An isoleucine in a target loop is the most distinctive residue of this site, a greasy side chain around which the starting binder gathers several of its own. The target is a DUF177 domain-containing protein from the Cyanobacteriota/Melainabacteria group, possibly just one domain of it.

Target sequence: MKIDLTKLVQKIGEEADIEETLDQARISSQEDGLQVTAPVKINLHLINTGNSVLVRGTVETELELECSRCLKAYNLPVAVKIDEAYGQAVPEKTGKEVELKEEDFVFPIEKDNRIDLSETIRQNLLLAIPIKTLCQEDCKGIKQKGE

Starting binder, 94 residues: SRKRQMEMQLRILRRQIKRLMSIIFQALVMIKDEDLIKKARKLYKELEDLYEAVENADPDVDIDELERRFEELAERVMDFRENVFDKVIEKARQ

That isoleucine is the target's I131. The minibinder's first and third helices both meet it, and both extend to the target's strands. All structures and binding changes here are computed, with nothing measured at the bench. Each mutant is compared with the reference, the best design so far, and edits always name binder residues.

## Mutant 1: S1V

S1, at the binder's N-terminus, has no consistent contact with the target. On this prediction, S1V would make binding no different. The valine only grazes target R69 and I142, probably burying too little surface to matter. The starting design remains the reference.

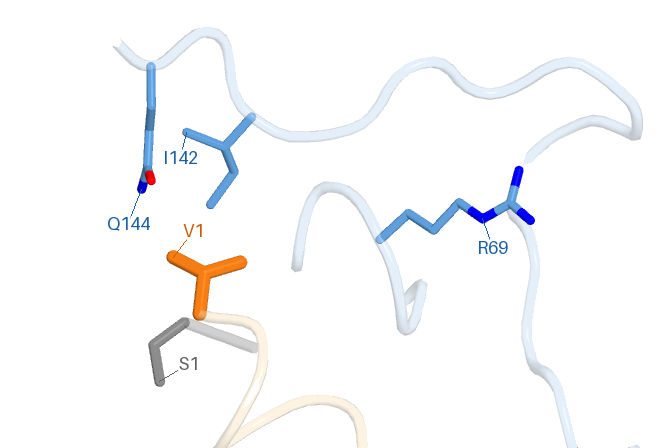
S1V near target R69, I142 and Q144, with the old side chain gray, the new one orange and target residues blue. These views use one predicted model apiece and draw its polar contacts as dashes; the text goes by what most predictions agree on, which may be fewer bonds.

## Mutant 2: K18R

K18 sits on the first helix without a lasting target partner. As far as predicted binding goes, K18R is neutral. Arginine keeps the positive charge and finds no partner either. The edit is not kept.

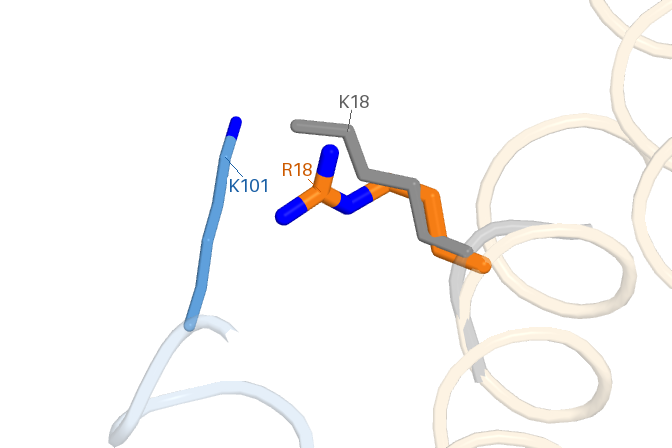
K18R shown with target K101.

## Mutant 3: F25G

F25, on the first helix, rests against target L100 and F105. Bearing the F25G substitution, the binder is predicted to bind more strongly. Glycine only brushes L100, but binder L28 now leans on that leucine, and binder R93 gains a hydrogen bond to target H45. Removing the ring may let the binder settle more comfortably, though the contacts do not fully explain the gain. This mutant becomes the reference.

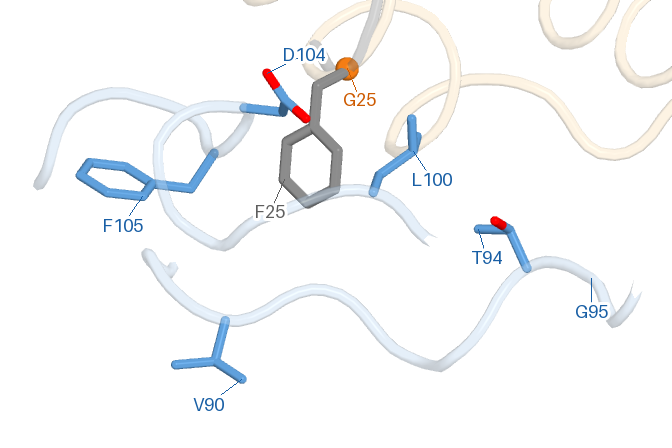
F25G with target L100, D104 and F105.

## Mutant 4: R15W

R15, on the first helix, hydrogen-bonds to the backbone of target D32. R15W appears to have no effect on modelled binding. The tryptophan lies against target L126 instead, so a nonpolar contact plausibly makes up for the lost polar one. R15 stays.

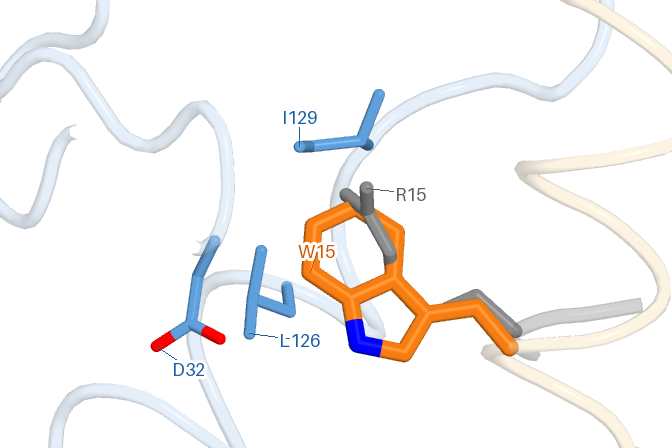
R15W with target D32, L126 and I129.

## Mutant 5: Q5E/Q9Y

Early in the first helix, Q5 touches target S68, and Q9 touches target I131 and K132. Under Q5E/Q9Y, predicted affinity goes up. E5 keeps S68 and adds a salt bridge with target R69, while Y9 spans S68, I131 and K132. An acid facing an arginine and a broad ring covering the loops both make chemical sense, but the credit cannot be divided. Both edits enter the reference.

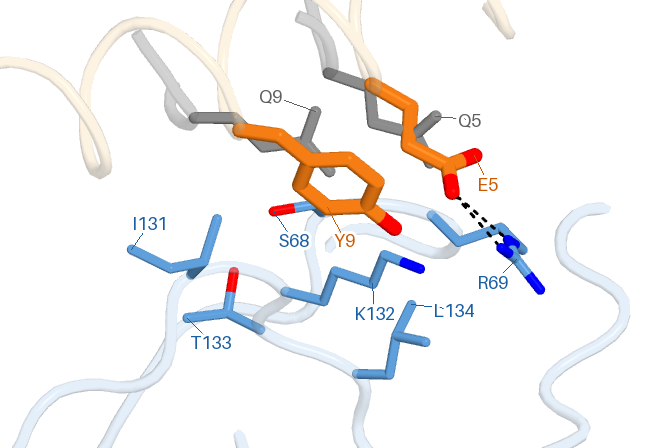
Q5E/Q9Y with target S68, R69, I131 and K132.

## Mutant 6: S1K/S22K

S1 has no regular partner, and S22, on the first helix, only skims target F105. On this prediction, S1K/S22K would leave binding about the same. K1 grazes target R69 and K22 holds no contact, suggesting that both positions are peripheral. Neither edit is kept.

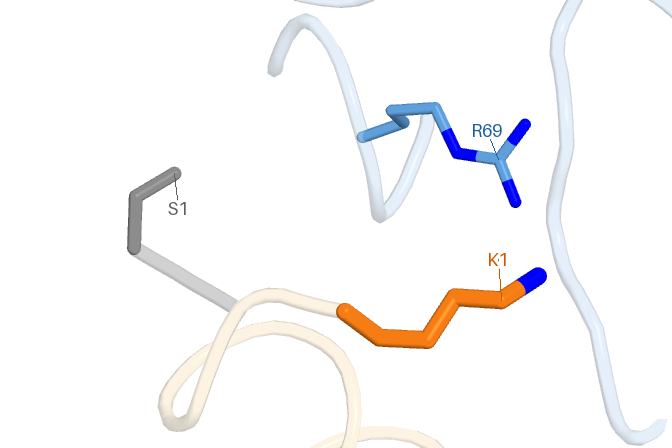
S1K near target R69, with the old binder laid onto the new pose.

## Mutant 7: R19N/F85L

R19, on the first helix, hydrogen-bonds to target Q123 and lies along L126 and L127. F85, on the third, covers target strand residues L54, D83 and E84. For predicted binding, R19N/F85L is detrimental. N19 retains only L127, L85 loses E84, and binder Q26 loses its hydrogen bond to E84. Both replacements are smaller, so reduced coverage is a likely cause, though either could be responsible. The reference stands.

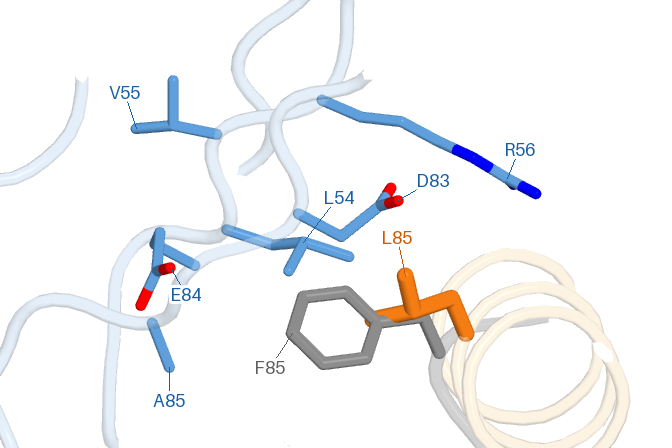
F85L with target L54, D83 and E84.

## Mutant 8: E5F/Q16D

E5 touches target S68 and pairs with R69. Q16, midway along the first helix, hydrogen-bonds to the backbone of target L126, L127 and I129. Bearing E5F/Q16D, the binder is expected to bind less strongly. F5 moves to target L71, giving up the salt bridge, and D16 touches L127 without those hydrogen bonds. Aspartate is shorter than glutamine and cannot donate to backbone carbonyls. Either loss could explain the result, and both edits are dropped.

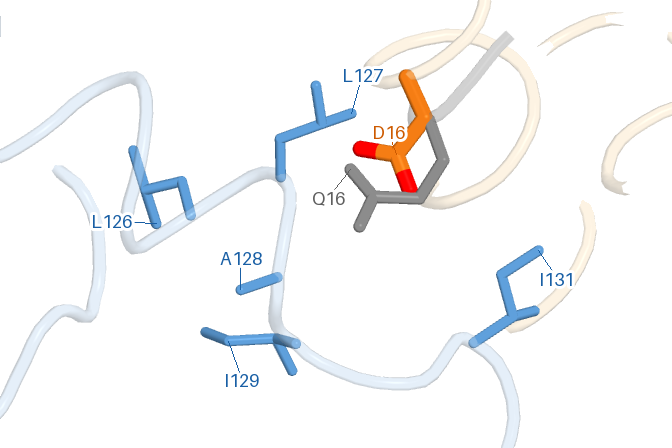
Q16D with target L126, L127 and I129.

## Mutant 9: I12L

I12, on the first helix, presses against target I131. I12L appears to leave computed binding unchanged. Leucine makes the same contact, presumably because it offers the same nonpolar bulk in a different shape. The reference keeps I12.

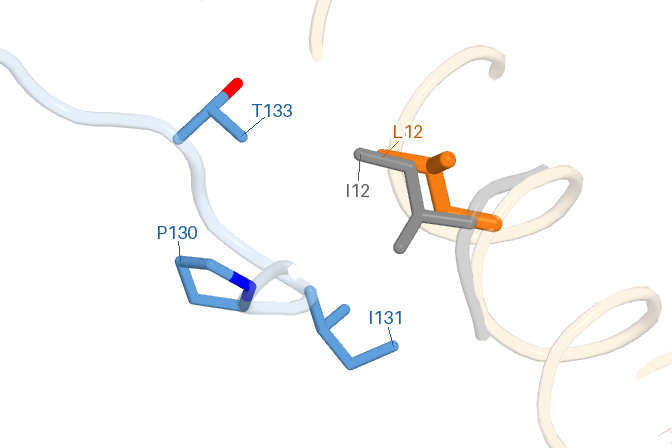
I12L with target P130, I131 and T133.

## Mutant 10: E5G

E5 lies against target S68 and forms its salt bridge with R69. Under E5G, predicted affinity goes down. Glycine scarcely reaches S68, the bridge disappears, and binder Y9 comes off target I131. This lone edit suggests that the glutamate contributes, although glycine may also loosen the helix. E5 stays.

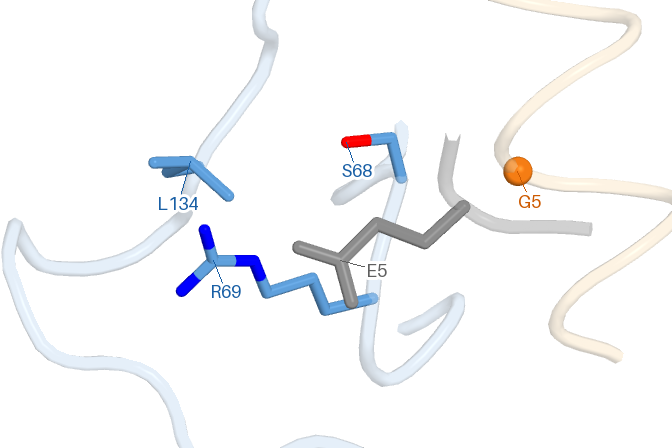
E5G with target S68, R69 and L134.

## Mutant 11: Q16R/I89T

Q16 bonds to the target backbone at L126, L127 and I129, and touches I131. I89, on the third helix, sits against target I47 and L54. On this prediction, Q16R/I89T would make binding much weaker. R16 preserves the backbone bonds but loses I131, while T89 keeps only I47. Binder M30 also leaves L54. A smaller, polar threonine may suit that greasy patch poorly, or arginine may be too bulky at 16; the pair cannot tell us which. Neither is kept.

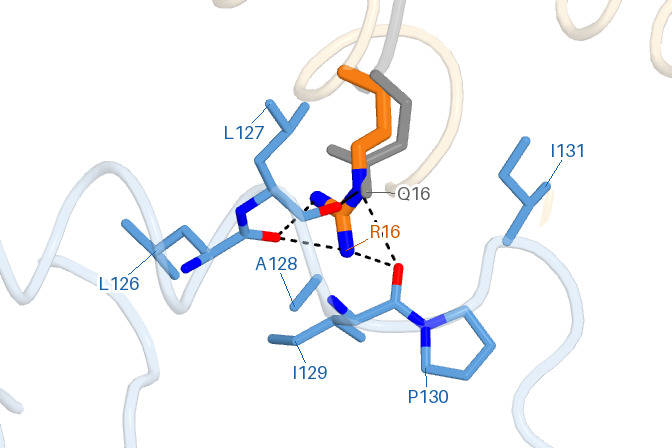
Q16R with target L126, L127, I129 and I131.

## Mutant 12: I12V

I12 is part of the nonpolar cluster around target I131. As far as predicted binding goes, I12V is severely detrimental. The binder adopts a different pose, with V12 against target E66 and L71. Since leucine is tolerated, valine, one carbon smaller, may simply underfill the space beside I131. The reference is unchanged.

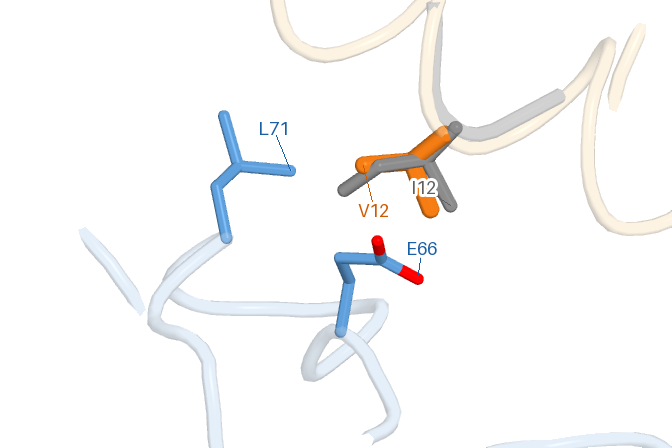
I12V with target E66 and L71, the old binder laid onto the new pose.

## Mutant 13: R4M/R93L

R4, early in the first helix, lightly touches target L71. R93, at the end of the third, forms a salt bridge with target E15 and rests on I47. Bearing R4M/R93L, the binder is predicted to bind far less strongly. The pose changes, leaving M4 without a partner and L93 on target L54. Losing the E15 bridge is a plausible cause, but R4M is not ruled out. Both arginines stay.

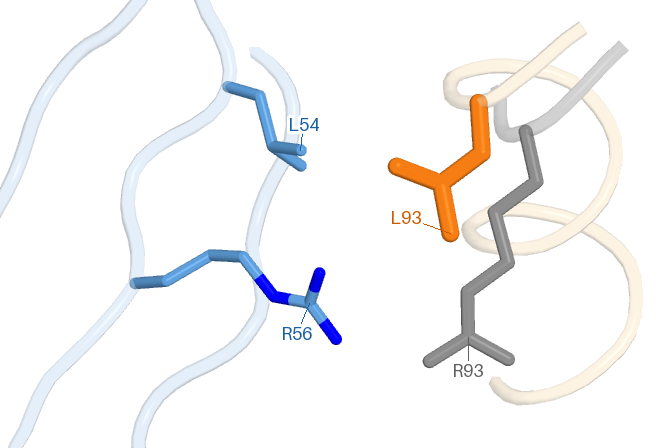
R93L with target L54 and R56, the old binder laid onto the new pose.

## Mutant 14: E67V

E67, on the third helix, touches target I131 and forms a salt bridge with K132. E67V appears to improve modelled binding. Valine gives up the bridge but stays against I131, and binder R81 gains hydrogen bonds to target N124 and the backbone of target K81. A nonpolar neighbor probably suits I131 better than a carboxylate does, and exposed salt bridges are often worth little. E67V joins the reference.

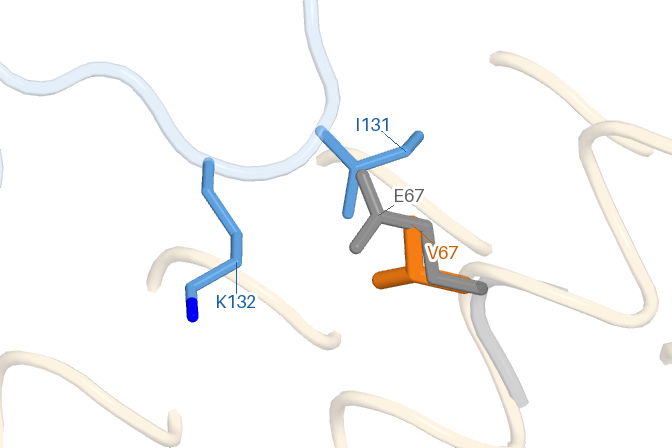
E67V with target I131 and K132.

## Mutant 15: L13M/R19L

On the first helix, L13 touches target I131, while R19 hydrogen-bonds to target Q123 and lies along L126 and L127. Under L13M/R19L, predicted affinity rises. M13 keeps I131, and L19 nestles against Q123 and L127 without the hydrogen bond. Binder R15 picks up L126, though Q16 loses its bond to L127. Leucine may match this greasy helix face better than arginine or asparagine, but M13 could equally be responsible. Both edits are carried forward.

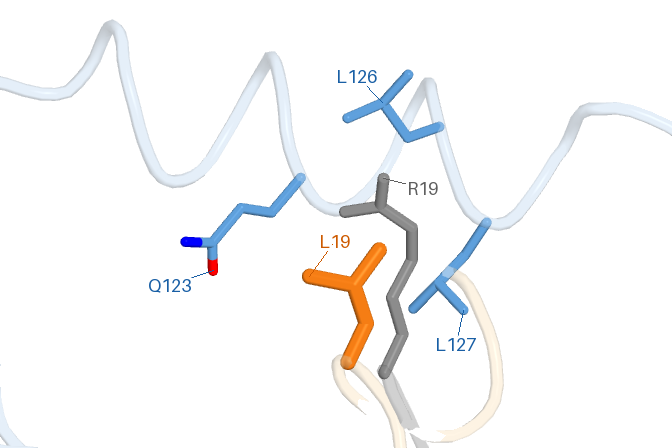
R19L with target Q123, L126 and L127.

## Mutant 16: Q26N/D86E

Q26, on the first helix, hydrogen-bonds to target E84 and the backbone of A85 and F105. D86, on the third, forms a salt bridge with target R56. On this prediction, Q26N/D86E would make no real difference to binding. The shorter N26 preserves those hydrogen bonds, while E86 only grazes R56, suggesting that this bridge is dispensable or compensated for. Neither edit is kept.

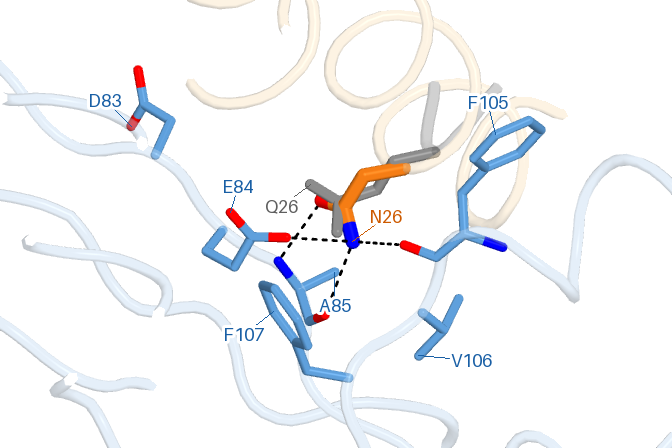
Q26N with target E84, A85 and F105.

## What the target asks of a binder

The best design is mutant 15, carrying Q5E/Q9Y/L13M/R19L/F25G/E67V. Its interface is modelled with confidence, and its predicted binding is far better than the starting design's.

Final sequence: SRKREMEMYLRIMRRQIKLLMSIIGQALVMIKDEDLIKKARKLYKELEDLYEAVENADPDVDIDELVRRFEELAERVMDFRENVFDKVIEKARQ

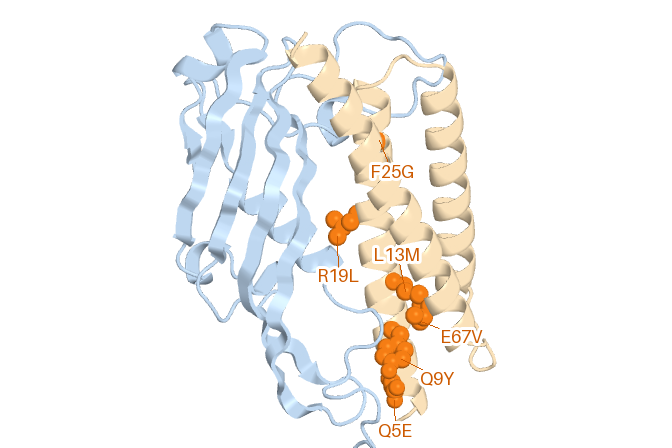
The final complex, with the target pale blue, the binder pale orange and side chains that differ from the start as orange spheres.

The predictions favor a largely nonpolar collar around target I131, built from binder Y9, I12, M13, V67 and F70. Position 12 is best filled by isoleucine or leucine, and 67 prefers valine to glutamate. Glutamate at 5 complements target R69, and glycine at 25 does better than phenylalanine.

Evidence from paired edits is less certain. It favors glutamine at 16 for the backbone of target L126 and I129, and leucine at 19 against L127. It also supports keeping the large hydrophobic F85 and I89 over the strand patch at target L54 and I47, with R93 facing E15. At 26, either amide can make the hydrogen bonds around target E84.

The models argue against valine at 12 and glycine at 5, and more tentatively against charge at 16, asparagine at 19, smaller residues at 85 or 89, and removing the arginines at 4 and 93 together. The edits tried at 1, 15, 18 and 22 offer no predicted gain.